# Reading an interface: a minibinder for a DUF2508 protein

The target is a DUF2508 family protein from Bacillota, possibly a single domain of it.

Target sequence: MDARLEENLKAVLAKAATLAAGFFEPPRTALPVTDLYTAVEEAKADWVAARQYFETVTDPDLIDFAIFNLEAAERRYTYLLKQARACGGTG

Starting binder, 69 residues: MESRASRRARREVYRRELRKALRAITKIFPPPPPDNFSSPQEAIEYELDVMELRRKLKREAFEAAAKLA

In silico complex, binder last:
Amino acid sequence: MDARLEENLKAVLAKAATLAAGFFEPPRTALPVTDLYTAVEEAKADWVAARQYFETVTDPDLIDFAIFNLEAAERRYTYLLKQARACGGTG
Amino acid sequence: MESRASRRARREVYRRELRKALRAITKIFPPPPPDNFSSPQEAIEYELDVMELRRKLKREAFEAAAKLA
């Protein structure tokens, strides 16, 4: 197993894996690092989709939903980005 | 005494002006992010800067729309 190959690209991501406790140990139910970064990527995709939906919606009853959905998607994405920063950048 | 029709009209103005302002903010939507960030931390900081700018502009858009409604 060549962990060094992964280390430079994954070094910051691996800090989150270490916080998930035991990605390199036999895990017992530790939080996998992929759940955080997967959640970030899904939140970004939801945010992009919400913007695209907002740009195309014309029904007045759906415009309020589109704005609310966009607001929620932005806040969740921002929250998850902050969590990922804290995991990768905490000194 | 505001009628039901008047409340609907005011809500329609609010939606129209807010949508117009939010569309202008969407024009900032993608400077395409650099794919060659030096680190994942740099990518995260870039995305947070983008989200902060959008949040600031959205705050102004909500205030302007409420003022017109």

All structures here are models, and their effects on binding are estimates that no experiment has checked.

The binder lays two helices against a mostly helical surface. On its first helix, L18, R19, L22 and R23 gather around target F54 and I67, while R15 pairs with target D64. On its second, I44 and L48 cover target L81 and R85, M51 lies against target W47 and Y77, and K58 bridges target E71 and E74.

Changes always name binder residues. Each variant is compared with its parent, the best design so far.

## 1. R23Y and R55K

R23 rests on target F54 and hydrogen-bonds to the target backbone at E55; R55 sits near the like-charged target R75. Predicted binding is unchanged. Y23 touches only target E55, and K55 finds no lasting partner, so the original contacts seem dispensable in this pose. The starting design remains the parent.

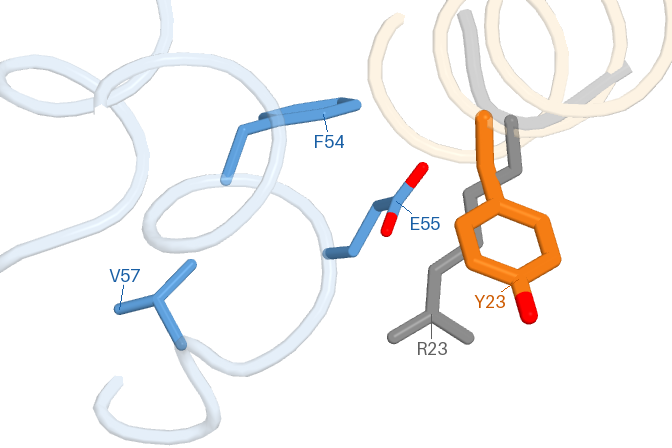
R23Y beside target F54, E55 and V57, with the old side chain gray, the new one orange and target residues blue. In every panel, a dashed line is a polar contact in that particular model; the text counts only contacts that most of the models share.

## 2. P40R and F62L

P40 has no consistent contact, while F62 leans on target I67 and E71. The variant ranks level with the parent and is set aside. R40 reaches target Y37, but the smaller L62 falls out of contact, so gain and loss may cancel.

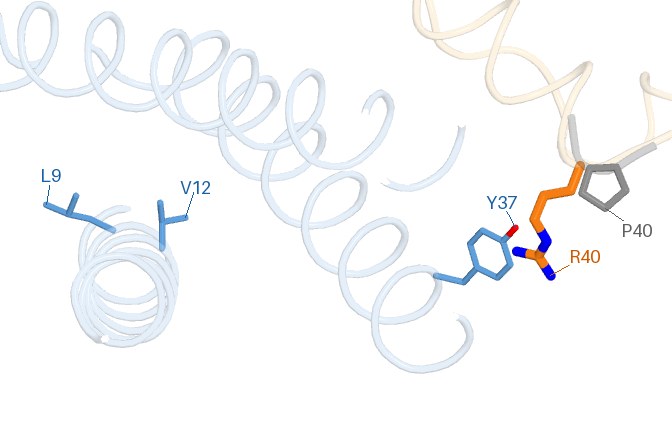
P40R with target L9, V12 and Y37.

## 3. E12Y, I44Q and L48Y

E12 is free of the target, whereas I44 and L48 both lie over target L81 and R85. This variant scores below the parent, and the model cannot place it reliably. A polar amide and a bulky ring may suit this patch poorly, though the three changes cannot be separated.

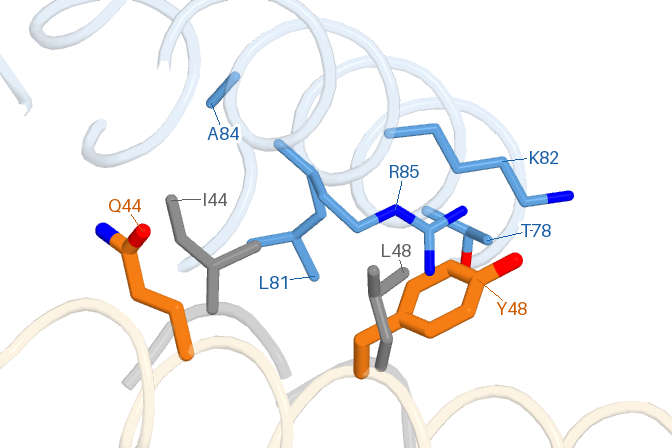
L48Y and I44Q, overlaid on the parent's pose, with target L81, K82, A84 and R85.

## 4. R23M, F29W and M51L

R23 touches target F54 and E55, the loop residue F29 has no regular partner, and M51 meets target W47, E74 and Y77. The ranking holds steady, so the parent stays. L51 keeps methionine's neighbors and adds target T78, suggesting that either aliphatic chain fits. M23 still touches target F54 and E55; W29 remains unengaged.

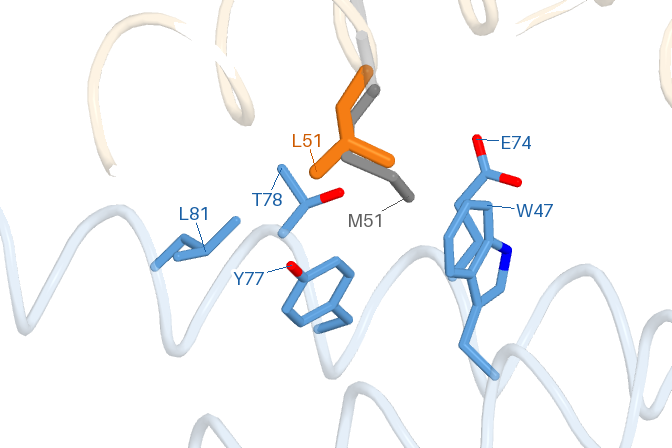
M51L among target W47, E74, Y77 and T78.

## 5. P40V, I44V and E45Q

P40 is unengaged, I44 covers target L81, A84 and R85, and E45 forms a salt bridge with that arginine. By the model, binding is about as likely as before. V44 preserves isoleucine's contacts, Q45 substitutes a hydrogen bond, and V40 reaches target A16, L19, A20 and Y37. Added contacts alone evidently need not help, and the parent is kept.

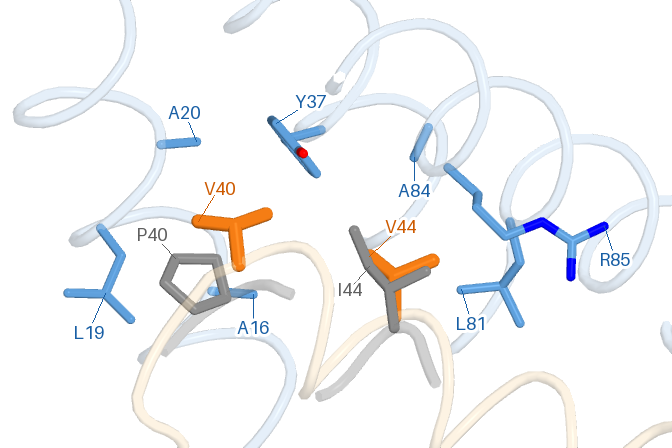
I44V and P40V near target Y37, L81 and R85, with the old binder overlaid on the new pose.

## 6. I44L and E45Y

Both original residues contact target R85, I44 through its hydrocarbon and E45 also through its charge. The pair is predicted to weaken binding. No dependable pose emerges. Leucine branches farther from the backbone than isoleucine or valine, which might matter here, but neither change is tested alone.

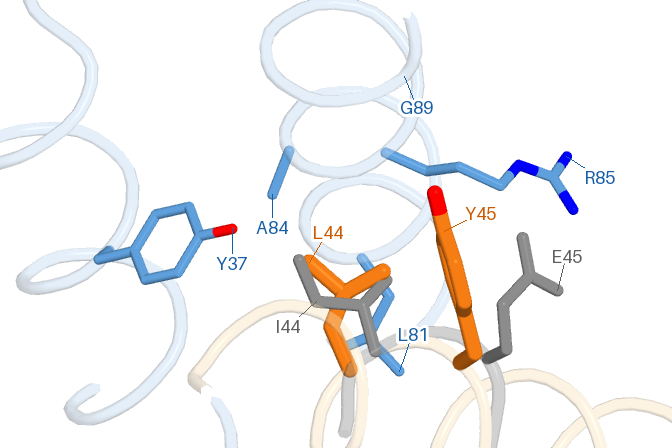
I44L and E45Y with target Y37, L81, A84 and R85.

## 7. R23G and F29M

R23 contacts target F54 and E55, while F29 has no settled partner. The variant scores alongside the parent and is not adopted. G23 only grazes target F54, and M29 stays unengaged. Since even removing the side chain is tolerated, position 23 probably contributes little.

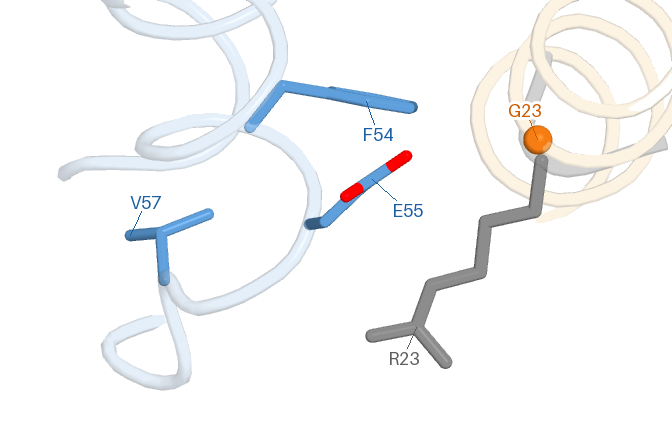
R23G beside target F54, E55 and V57.

## 8. L22M, E45Y and L48E

L22 sits between target F54 and I67, E45 pairs with target R85, and L48 spans target L81, K82 and R85. The variant ranks lower, and its placement is uncertain. Glutamate might seem a match for basic neighbors, but leucine probably uses their hydrocarbon stems, where covering a charge is costly. The other changes could also contribute.

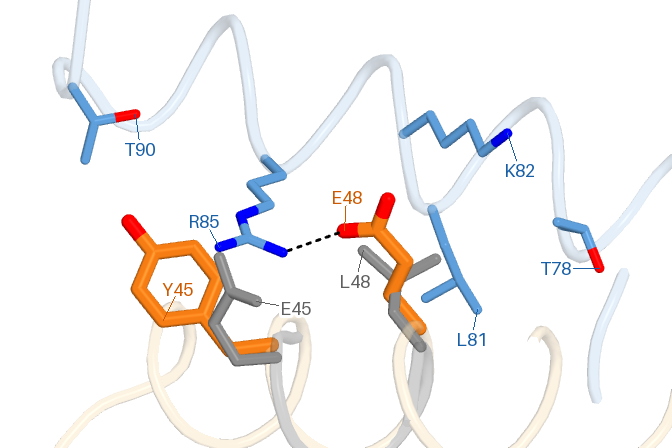
L48E and E45Y with target L81, K82 and R85.

## 9. L22F and F29Y

L22 contacts target F54 and I67; F29 makes no persistent contact. Predicted binding neither improves nor declines, leaving the parent in place. In a shifted pose, F22 keeps both partners and extends to target E71, while Y29 brushes target R51. There appears to be room for a ring at 22.

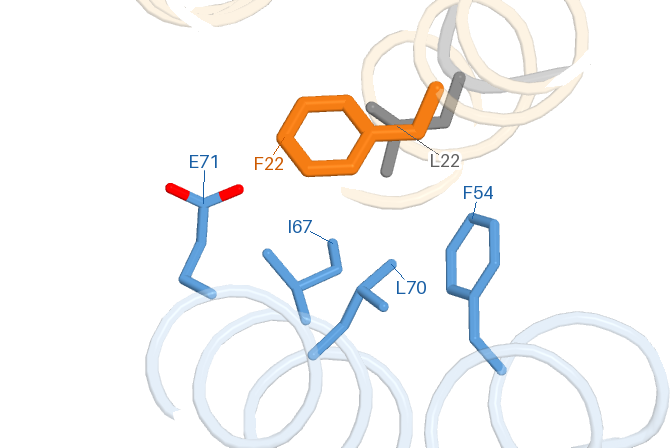
L22F with target F54, I67, L70 and E71, the old binder overlaid on the new pose.

## 10. E12L and L22R

E12 lies outside the interface, and L22 occupies the hydrophobic patch at target F54 and I67. The model makes this variant less likely to bind. L12 touches nothing consistently, while R22 trades target F54 for a salt bridge to target E71. The pose moves, and binder R19 also loses target F54. The ion pair probably cannot repay the lost hydrophobic cover.

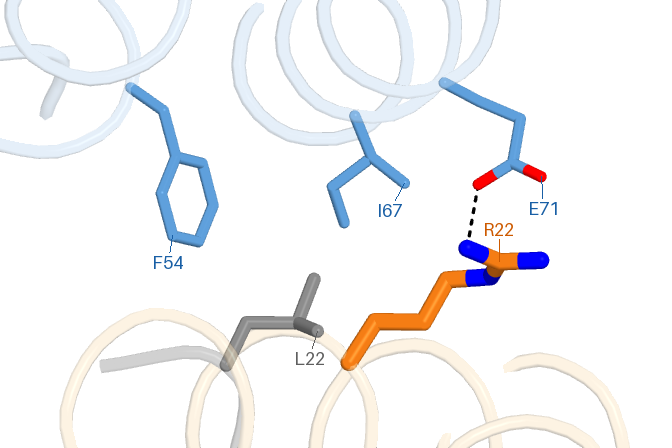
L22R with target F54, I67 and E71.

## 11. R15N, L18F and M51H

R15 pairs with target D64, L18 rests on target I67, and M51 lies against target W47, E74 and Y77. Predicted binding is reduced. Without a trustworthy pose the cause is open, though crowding at 18 and added polarity at 51 are both plausible.

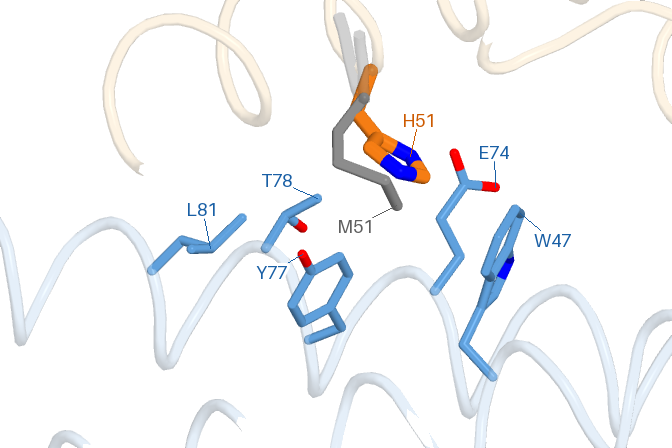
M51H among target W47, E74, Y77 and T78.

## 12. Q41I, L48H and R55M

Q41 skims target R85, G88 and G89, L48 covers target L81, K82 and R85, and R55 neighbors target R75. The result scores below the parent, with no clear binding arrangement. Another polar replacement at 48 accompanies a decline, which casts suspicion on that position without isolating it.

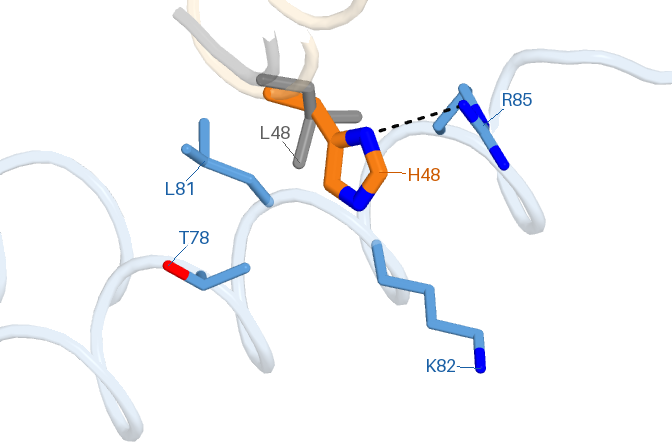
L48H with target T78, L81, K82 and R85.

## 13. T26E and L48A

T26 just reaches target E55, while L48 lies across target L81, K82 and R85. The variant ties with the parent, which is retained. E26 forms a salt bridge with target R51, albeit near the acidic target E74. A48 makes only glancing contact, and binder D49 pairs with target R85. Either a small nonpolar residue suffices at 48, or the new bridges offset its cost.

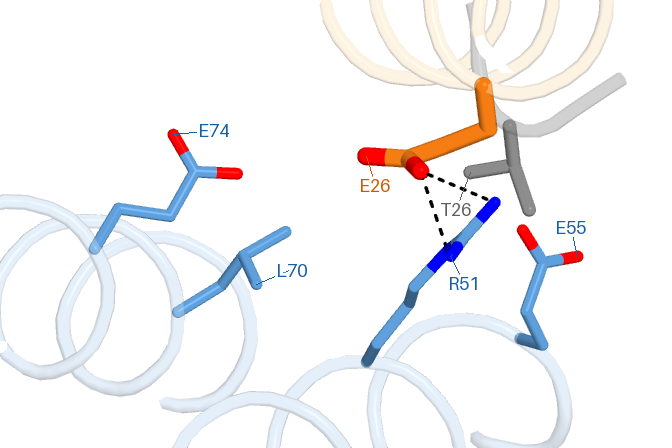
T26E with target R51, E55, L70 and E74.

## 14. E45Y and F62E

E45 bridges to target R85, and F62 touches target I67 and E71. No change in binding is predicted, and the parent stands. Y45 lies along target R85, while E62 approaches the like-charged target E71. Neither original residue seems essential, which shifts suspicion in variants 6 and 8 toward the changes accompanying E45Y.

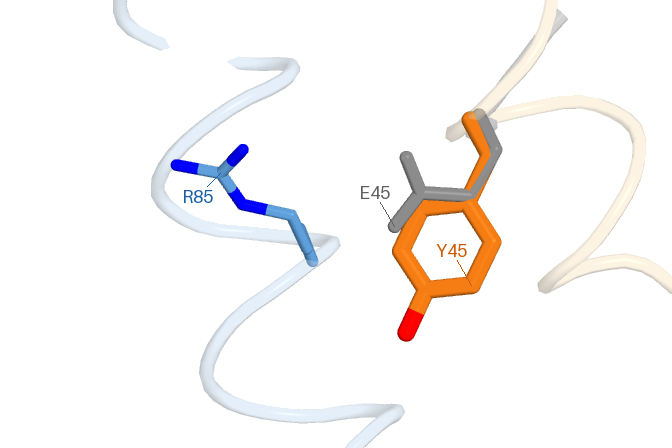
E45Y beside target R85.

## 15. L22F and T26E

L22 contacts target F54 and I67; one helical turn along, T26 grazes target E55. Together the changes rank higher, and this variant becomes the parent. F22 spreads over target F54, I67, L70 and E71, and E26 pairs with target R51 despite nearby acids. Each appeared earlier in a neutral variant, so broader hydrophobic cover and a flanking salt bridge may reinforce each other.

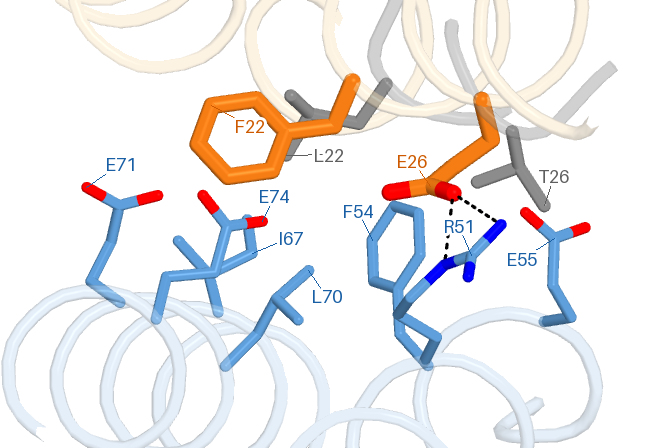
L22F and T26E with target R51, F54, I67 and L70.

## 16. E12L, R15L and E45D

In this parent, E12 is unengaged, R15 lies along target P60, I63 and D64 and hydrogen-bonds to the P60 backbone, and E45 pairs with target R85. Predicted binding improves, so all three changes carry forward.

The pose shifts, seating L15 against target F54, V57 and I63 and L12 against target P60. Binder R11 now pairs with target D64, while D45 scarcely reaches target R85. A longer hydrophobic stripe on the first helix is the likely benefit, although L12 made no such contact in variant 10.

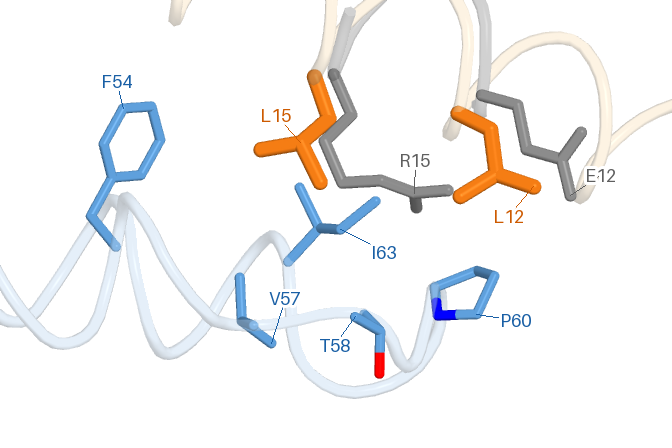
R15L and E12L with target F54, V57, P60 and I63, the old binder overlaid on the new pose.

## 17. I44V and L48K

I44 now touches target Y37, L81, A84 and R85, and L48 still covers target L81, K82 and R85. The variant scores far below the parent. V44 retains only target L81, and K48 brings its positive charge close to target R85. Since valine was tolerated in variant 5, lysine is the stronger suspect, probably through repulsion and lost hydrophobic contact.

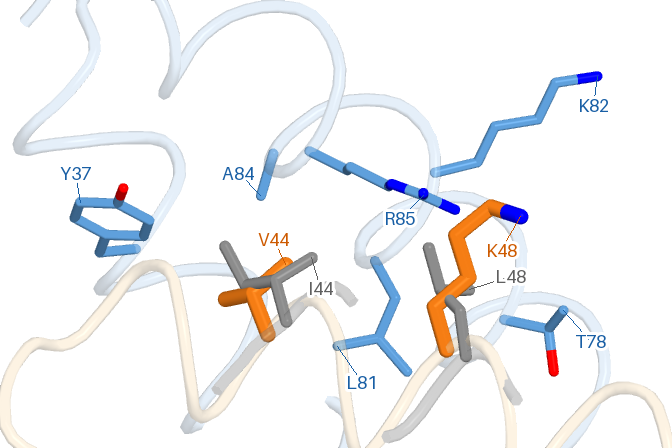
I44V and L48K with target Y37, L81, K82 and R85.

## 18. R11K and P31L

R11 forms a salt bridge with target D64, and the loop residue P31 has no stable contact. The changes are predicted to strengthen binding, giving a new parent. K11 keeps the bridge and adds target I63, while L31 settles against target W47, V48 and R51. Recruiting the loop to cover hydrophobic surface plausibly helps, though either change could be responsible.

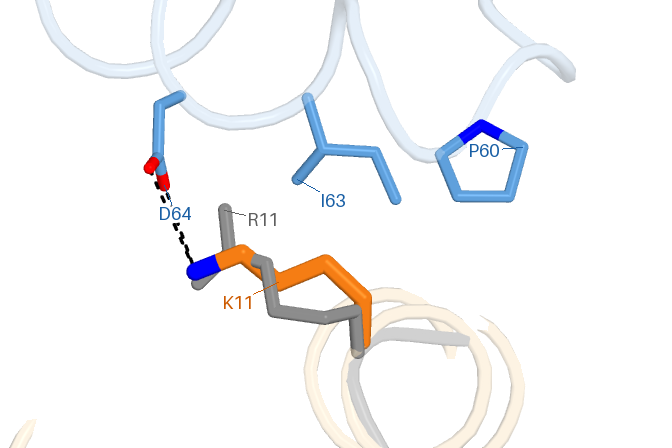
R11K with target P60, I63 and D64.

## 19. R19K and R55V

R19 hydrogen-bonds to the target backbone at F54, E55 and V57. R55 now bridges target E71 and E74, though it remains near target R75. This variant ranks much lower. The pose shifts, K19 loses the backbone bond to target F54, and V55 only brushes target E74. Arginine's branched tip can donate hydrogen bonds in more directions than lysine's, and valine cannot pair with acids, so both losses may matter.

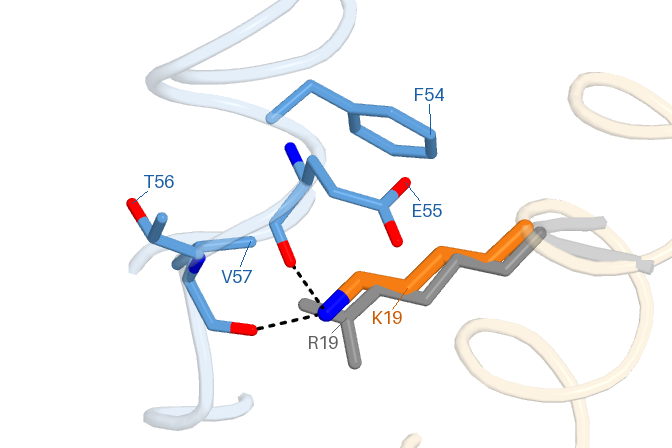
R19K with target F54, E55 and V57, the old binder overlaid on the new pose.

## What this target asks of a binder

The best design is variant 18, carrying R11K, E12L, R15L, L22F, T26E, P31L and E45D. It ranks far above the start, with a confidently modeled interface.

Final sequence: MESRASRRARKLVYLRELRKAFRAIEKIFPLPPPDNFSSPQEAIDYELDVMELRRKLKREAFEAAAKLA

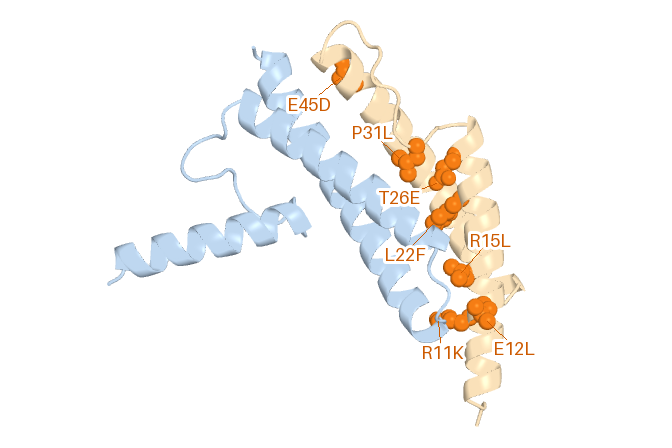
The final complex, with the target pale blue, the binder pale orange and side chains that differ from the start as orange spheres.

The predictions favor a hydrophobic stripe on the binder's first helix: leucines at 12, 15 and 18 and phenylalanine at 22, covering the target from P60 through F54 to L70. They also favor nonpolar cover around target W47 from binder L31 and M51, and around target L81 from binder I44 and L48.

Charges fit best beside these patches: binder K11 with target D64, E26 with target R51, and R55 and K58 with target E71 and E74, along with R19 gripping the target backbone. Binder positions 23, 29, 45 and 62 appear tolerant.

Because changes came in groups, single-position lessons remain inferences. Still, the predictions argue against a positive charge at binder position 22, against polar or charged residues at 48, and against giving up the arginines at 19 and 55 together.